Antibody variants against Fe2+ transport system protein A

The starting design was an antibody Fv, modelled with loops from both chains resting on Fe2+ transport system protein A from Cyanophyceae. Every structure and binding outcome here came from computation rather than experiment.

Target: MTEPSTGRGAALSGPRVESKDRLFMPLSQVPAGARVSIASLPSHPALQRRLQSMGVRPGVEVEVLRRGKPGGLLHLASGLLEFMLRPEHAAEMDVHLIGPH

Starting design: VH: QVQLVESGGGVVRPGRSLRLSCAASGFTFSDYVMNWVRQAPGKGLEWVAYISASSLRIYYRDSVKGRFTISRDDSKNTLYLQMNSLRTEDTAVYYCARIPVRGDGDYRFPGGMDVWGLGTTVTVSS VL: DIVMTQSPLSLSVTPGEPASISCRSSQSVLLNNVFNMLDWYLQKPGHSPQLLIYLASKRASGVPDRFSGSGSGTEYTLKISRVEAEDVGVYYCMQSKKVPLTFGQGTKLEIK

Structure prediction before any mutation:
Amino acid sequence: MTEPSTGRGAALSGPRVESKDRLFMPLSQVPAGARVSIASLPSHPALQRRLQSMGVRPGVEVEVLRRGKPGGLLHLASGLLEFMLRPEHAAEMDVHLIGPH
Amino acid sequence: QVQLVESGGGVVRPGRSLRLSCAASGFTFSDYVMNWVRQAPGKGLEWVAYISASSLRIYYRDSVKGRFTISRDDSKNTLYLQMNSLRTEDTAVYYCARIPVRGDGDYRFPGGMDVWGLGTTVTVSS
Amino acid sequence: DIVMTQSPLSLSVTPGEPASISCRSSQSVLLNNVFNMLDWYLQKPGHSPQLLIYLASKRASGVPDRFSGSGSGTEYTLKISRVEAEDVGVYYCMQSKKVPLTFGQGTKLEIK
């Protein structure tokens, strides 16, 4: 359990557009229950192609439903589509946090 | 080998309860969204309830909200539907059906209710 | 609720001839500008439904390639290039874009 009890991390769950430089974080670090917008995919072409075939591309909104057990997969949703993603692949994906809407 | 088997149907009077079970085998149950779908005699298909693979997202059709409870026990590979305050319009064959949340090793997302049970019949009459 | 409307509701086809079933949704069922959240199911007489097509155009495992799906947004079509006797039953489209998940009324396909 991360220490977002300072209020800022826990209370602010939306995207932040501060300037032309956007704030990113790896999808692998997004807490369960948070919603994000995909900013970038991993650079490896075969992995990009596989993620795109699942509909995972920049601009898509996803929710982290559950973080995996040790060695386990991240459990994600986009609308009613649920899918899983390896944490090592999620670590290579930058995302923007979306507010609690 | 992939199989879903419903049980727990029967004939009951209005206002009573039934608990349906759906036993899963031949696949990793925790990798699937599960649904209940019903079909009244001579009628079309009607979605009833949805439970996510994580159990964090649960949805019901409006006509059963507050009366039905969908749940799952992944350790027993079993899906449940607790049906309280049953009404005559709940009379139907009840199917469980799975939706995959994980592709077979290539991250392809094979959607749809790809396996259905055989159904269990619920009759609510006075 | 997204209303799914099938046409025709009944279809009689000579074996070997093509068949086409349409499904229209009252709202777009396109998710993320990528996924048409539309499935096709066949319920043969006396059986549980079986998945034919998911995501509008992808054939489920074991489904013959004479079945094809197409469409986008609010209009979708299931085609059978050459109808066989085993194709008899009721065809349903279903959207999974929004809760509640909703089916079309069904299209009964008969031989002759």
């Amino acid at each position: 359990m991360t220490e977002p009890s300072t209020g800022r991390g826990a209370a602010l769950s939306g995207p932040r557009v501060e300037s032309k430089d956007r704030l990113f974080m790896p999808l692998s670090q997004v807490p369960a229950g948070a919603r994000v917008s995909i900013a970038s995919l991993p650079s490896h072409p075969a992995l990009q192609r596989r993620l795109q075939s699942m509909g995972v591309r920049p601009g898509v909104e996803v929710e982290v439903l559950r973080r995996g057990k040790p060695g386990g997969l991240l459990h994600l949703a986009s609308g009613l589509l649920e899918f899983m993603l390896r944490p090592e692949h999620a670590a290579e994906m930058d995302v923007h946090l979306i507010g609690p809407h | 080998q992939v199989q879903l088997v419903e049980s727990g149907g029967g004939v009951v009077r209005p206002g009573r309860s039934l608990r349906l079970s759906c036993a899963a085998s031949g696949f990793t149950f925790s990798d699937y969204v599960m649904n209940w779908v019903r079909q009244a005699p001579g009628k079309g298909l009607e979605w009833v309830a949805y439970i996510s693979a994580s159990s964090l997202r649960i949805y019901y059709r409006d006509s059963v909200k507050g009366r039905f409870t969908i749940s799952r026990d992944d350790s027993k590979n079993t899906l449940y539907l607790q049906m309280n305050s049953l009404r005559t319009e709940d009379t139907a064959v009840y199917y469980c059906a799975r939706i995959p949340v994980r592709g077979d090793g290539d991250y392809r997302f094979p959607g749809g209710m790809d396996v259905w049970g055989l159904g269990t019949t619920v009759t609510v009459s006075s | 609720d997204i209303v799914m409307t099938q046409s025709p509701l009944s279809l009689s086809v000579t074996p070997g001839e093509p068949a086409s079933i349409s499904c229209r949704s009252s709202q777009s069922v396109l998710l993320n500008n990528v996924f048409n959240m539309l499935d096709w199911y066949l319920q043969k007489p006396g059986h549980s439904p079986q998945l034919l097509i998911y995501l509008a155009s992808k054939r489920a495992s074991g489904v013959p390639d004479r079945f094809s799906g197409s469409g986008s947004g609010t209009e979708y079509t299931l085609k059978i290039s050459r109808v066989e006797a085993e194709d008899v039953g009721v065809y349903y489209c279903m959207q999974s874009k929004k809760v509640p998940l909703t089916f079309g009324q069904g299209t009964k396909l008969e031989i002759k």

Binder residues carry H: for the heavy chain or L: for the light chain, target residues have no prefix, and numbering is sequential along each chain. At the outset, CDR-H2 lay against target L65, G79, L80 and E82, while CDR-H3 reached the helix bearing R50 and M54. CDR-L1 covered M54, G55 and L81. Each variant was made from the best design so far, which we will call the template.

1. The model said that L:V99F weakened the interface. In CDR-L3, the valine had rested against target L80, but with phenylalanine no reliable pose emerged. The ring may have been too large for that spot.

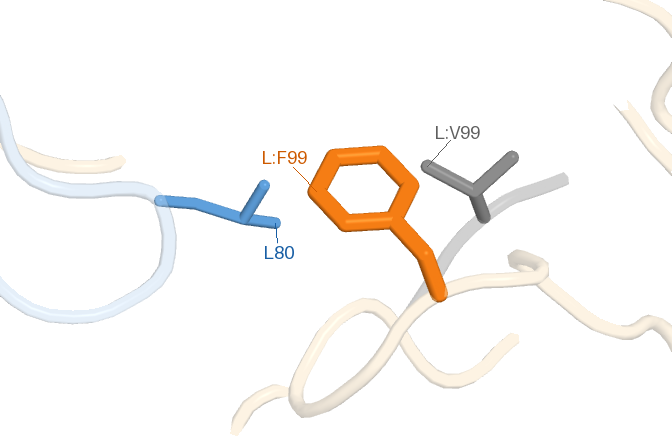
L:V99F is shown beside target L80, with the old side chain gray, the new one orange and the target blue. Only one of the repeated predictions is pictured each time, with dashes for its possible hydrogen bonds; some don't hold up in repeat predictions, and the text doesn't count them.

2. With L:V34Y applied, binding was predicted to stay about flat. This CDR-L1 position exchanged contact with target G55 for contact with Q52 and S53 on the helix. There seemed to be room for a ring but little benefit, and the template kept its valine.

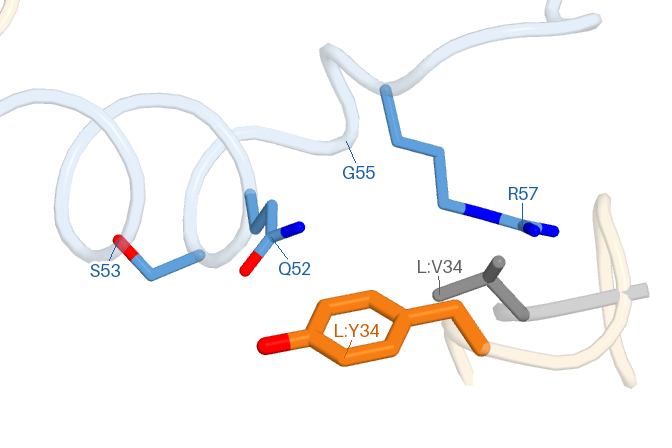
L:V34Y is shown with target Q52, S53, G55 and R57.

3. H:R57S was computed to be unfavorable. The CDR-H2 arginine had lain along target L65 and hydrogen-bonded to the backbone of G79. The serine variant could not be placed with confidence, perhaps because so short a side chain could not do both jobs.

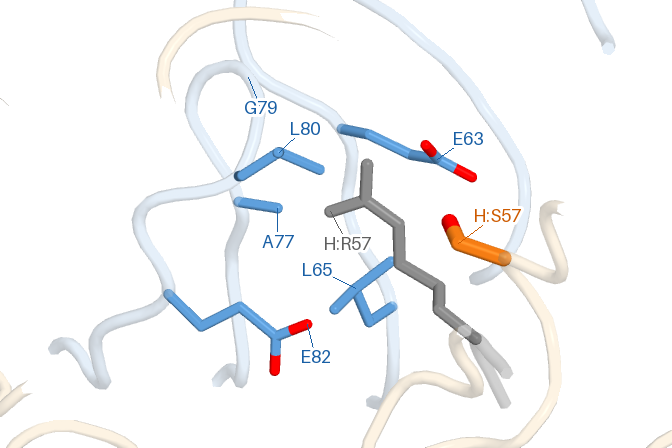
H:R57S is shown with target E63, L65, G79 and E82.

4. The H:S30L variant was compared with the template, and its predicted binding was judged better. In CDR-H1, serine had grazed target H75, whereas leucine brushed R66 and M84. Elsewhere, H:Y107 lost contact with M54 and L85. These changes did not explain the gain, but the mutation was carried forward.

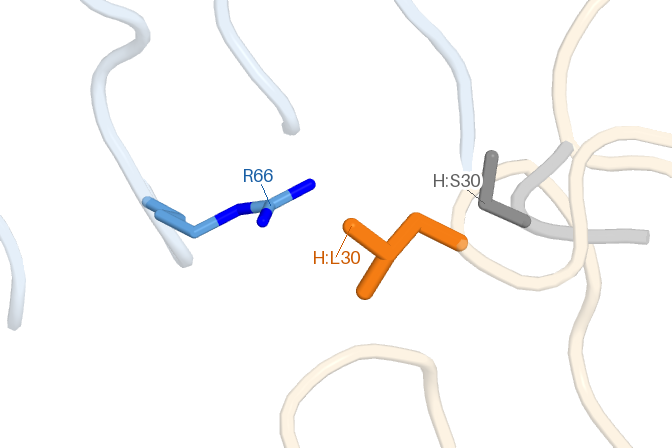
H:S30L is shown near target R66.

5. In this binder, H:R57G sharply reduced predicted binding. In the template, arginine formed a salt bridge with target E63 as well as meeting L65 and G79. Glycine, like serine, left no dependable pose, which again suggested a need for arginine's reach, its charge or both.

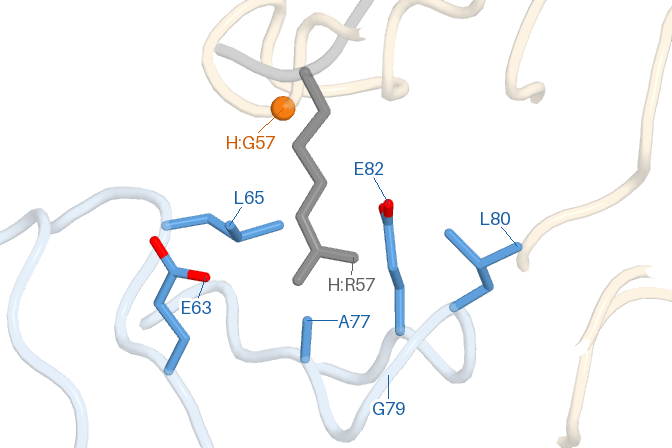
H:R57G is shown with target E63, L65, G79 and E82.

6. According to the model, H:F109I strengthened the interface. The CDR-H3 phenylalanine had made no lasting target contact, while isoleucine just reached M54. Meanwhile, H:Y107 settled against L51 and M54, and H:R57 gained a salt bridge to E82. A smaller but still hydrophobic side chain may have let the loop sit better. This variant became the template.

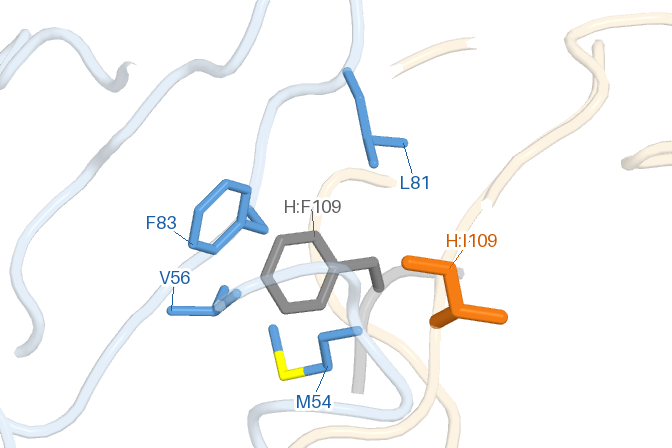
H:F109I is shown with target M54, V56, L81 and F83.

7. When H:V101Y was introduced, predicted binding went up. The CDR-H3 valine had pressed against target E82 and M84, whereas tyrosine only skimmed E82, and the pose shifted. H:V33, H:Y50 and H:R57 gave up interactions with E82, while H:R57 gained contact with L80, H:D106 with R50, and H:Y107 with L81. The benefit probably lay in this reseating, and the mutation was kept.

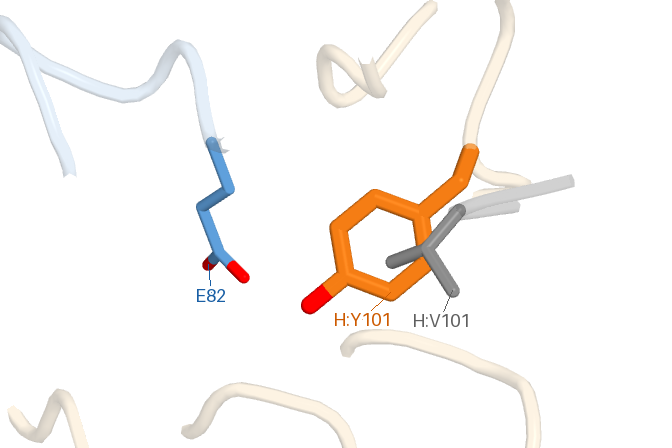
H:V101Y is shown beside target E82, with the old binder laid onto the new pose.

8. H:P110Y came out strongly unfavorable in the prediction. The CDR-H3 proline had sat against target L80. Tyrosine kept that contact, added a backbone hydrogen bond there and reached E82, but H:R108 lost its salt bridge to E82, and H:R57 traded L80 for a salt bridge to that glutamate. Proline's compact, rigid ring may have mattered more than the added contacts.

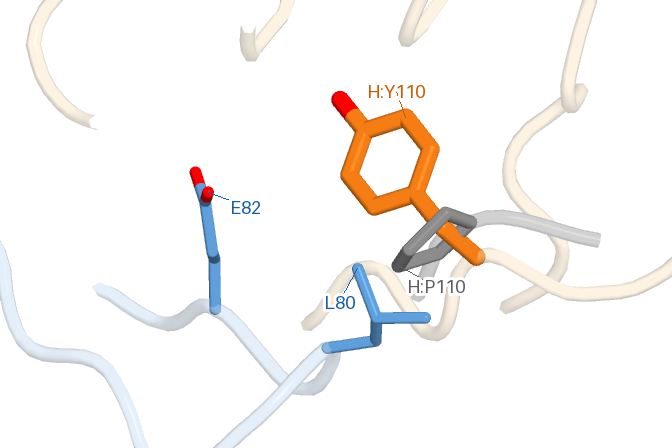
H:P110Y is shown with target L80 and E82.

9. Set against the template, H:I109T was judged far worse in modelled binding. Isoleucine by now nestled against target L81, whereas threonine held no stable contact, and H:D106 lost its hold on R50. Gains elsewhere at L80 and E82 did not compensate. Taken with phenylalanine, this suggested that the position suited a medium-sized aliphatic side chain.

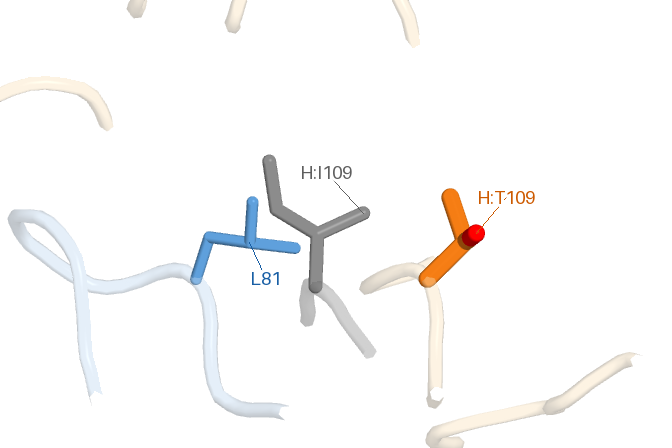
H:I109T is shown beside target L81, with the old binder overlaid on the new pose.

10. In this design, L:L31Y greatly reduced computed binding. The CDR-L1 leucine had lightly touched target S78 through L81. Tyrosine hydrogen-bonded to S78 and leaned on L81, but H:L56 lost R66 and H:D106 lost its backbone hydrogen bond to R50. The ring may have made its local contacts at the expense of the wider fit.

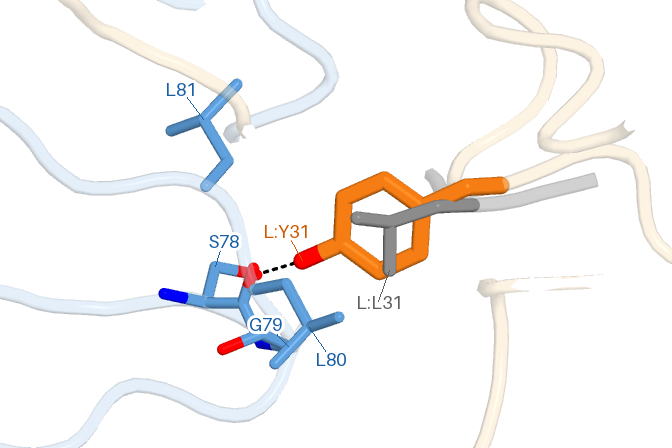
L:L31Y is shown with target S78, G79, L80 and L81.

11. The model indicated that L:V34A weakened the interface. Valine had skirted target Q52 through G55. Alanine no longer reached Q52, and the backbone hydrogen bond from H:D106 to R50 disappeared. Since tyrosine had been tolerated earlier, this position may have needed some minimum bulk.

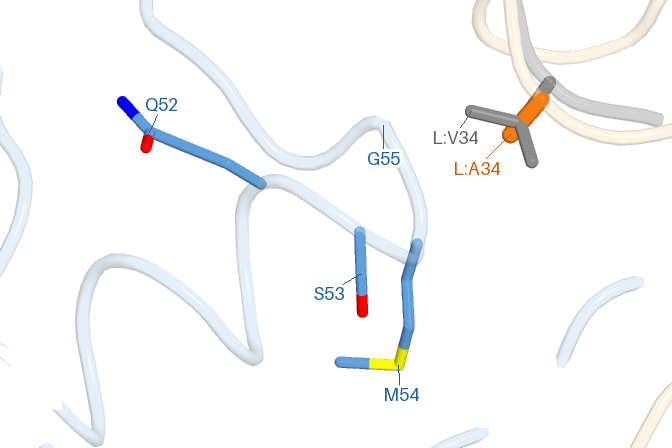
L:V34A is shown with target Q52, S53, M54 and G55.

12. With L:S96N in place, binding was expected to go down. Both serine and asparagine in CDR-L3 made only glancing contact with target L80, so the local contacts offered no explanation. Farther away, H:D106 again lost its backbone hydrogen bond to R50.

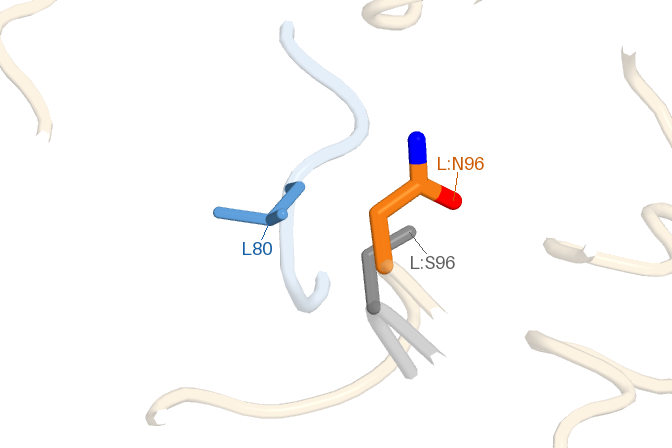
L:S96N is shown near target L80.

13. H:D106G had essentially no predicted effect. Removing the CDR-H3 aspartate erased its salt bridge and packing with target R50, but the backbone hydrogen bond survived, and L:N33 gained contact with target R57. The side chain therefore looked dispensable, though the template was left unchanged.

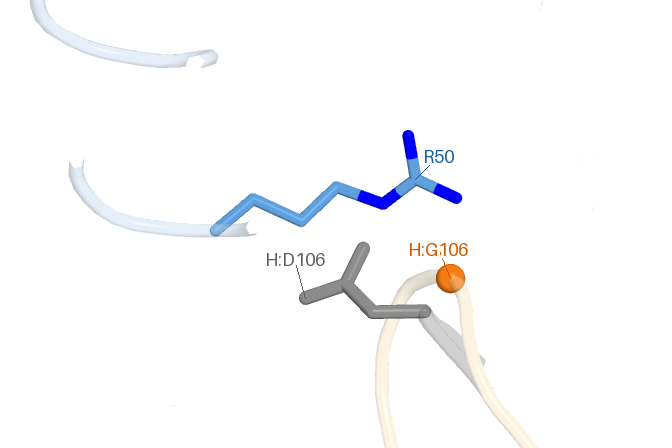
H:D106G is shown beside target R50.

14. The H:I99A variant was weighed against the template, and its computed binding was about equivalent. Neither residue at this CDR-H3 position engaged the target consistently, which probably explained the tolerance. Isoleucine stayed.

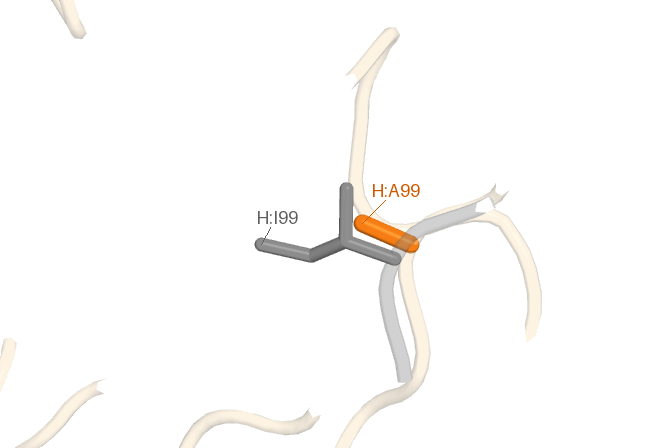
H:I99A is shown with no target residue close enough to draw.

15. In this binder, H:D106Y left predicted binding about the same, and it was not adopted. Tyrosine still lay against target R50, replaced the salt bridge with a hydrogen bond, and added a backbone hydrogen bond with M84. As with glycine, a negative charge appeared unnecessary.

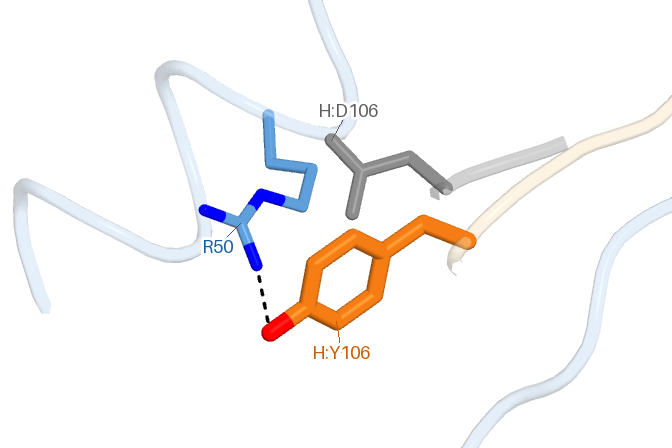
H:D106Y is shown beside target R50.

16. The model said that H:Y50T severely weakened the interface. The CDR-H2 tyrosine had rested on target L80. Threonine found no steady partner, and H:R57 also came away from L80. The broad ring presumably covered this hydrophobic side chain in a way that a short polar residue could not.

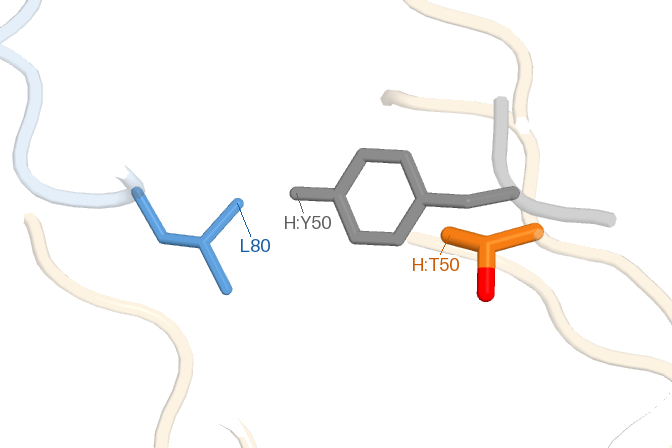
H:Y50T is shown with target L80.

17. When L:N36D was applied, expected binding stayed roughly flat. Neither asparagine nor aspartate in CDR-L1 kept contact with the target, although L:N33 gained contact with target R57. The added charge apparently sat too far away to matter, and the template was retained.

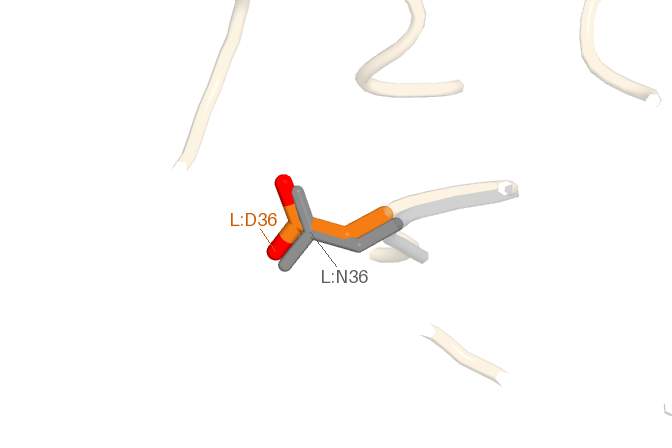
L:N36D is shown with no target residue near enough to draw.

The best design overall was H:S30L+H:F109I+H:V101Y. Its interface was modelled with confidence, and its predicted binding was far better than that of the start.

Final design: VH: QVQLVESGGGVVRPGRSLRLSCAASGFTFLDYVMNWVRQAPGKGLEWVAYISASSLRIYYRDSVKGRFTISRDDSKNTLYLQMNSLRTEDTAVYYCARIPYRGDGDYRIPGGMDVWGLGTTVTVSS VL: DIVMTQSPLSLSVTPGEPASISCRSSQSVLLNNVFNMLDWYLQKPGHSPQLLIYLASKRASGVPDRFSGSGSGTEYTLKISRVEAEDVGVYYCMQSKKVPLTFGQGTKLEIK

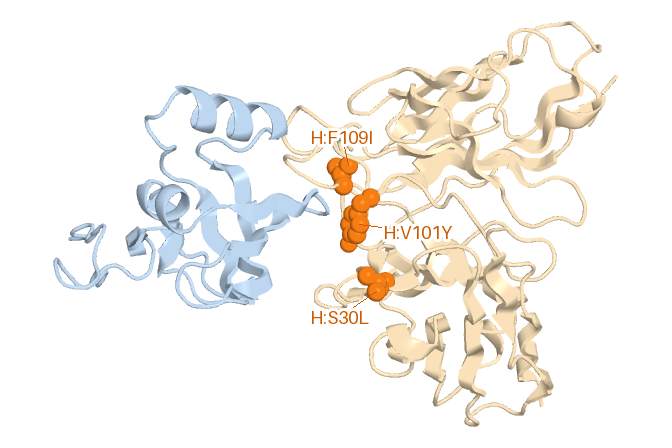
The whole final complex is shown with the target pale blue, the binder pale orange and the side chains that differ from the start as orange spheres.

So what did this target want from a binder? The predictions favored close hydrophobic cover over L80, L81 and M54. Around L80, that meant an aromatic ring at H:Y50, a compact proline at H:P110 and a long arginine at H:R57, which also reached L65 and the G79 backbone. L81 suited the aliphatic H:I109, with H:Y107 and L:F35 spanning both L81 and M54. Polar contacts included H:R108 with E82 and L:N32 with S78, although these and the two spanning rings were never varied.

The predictions also preferred leucine at H:30 and tyrosine at H:101, despite their light contacts, and at least valine's bulk at L:34. Opposite target R50, H:106 could do without its charge. They disfavored short side chains at H:50 and H:57, threonine or phenylalanine at H:109, and larger residues at H:110, L:31, L:96 and L:99 around target L80, even where the larger residue added hydrogen bonds.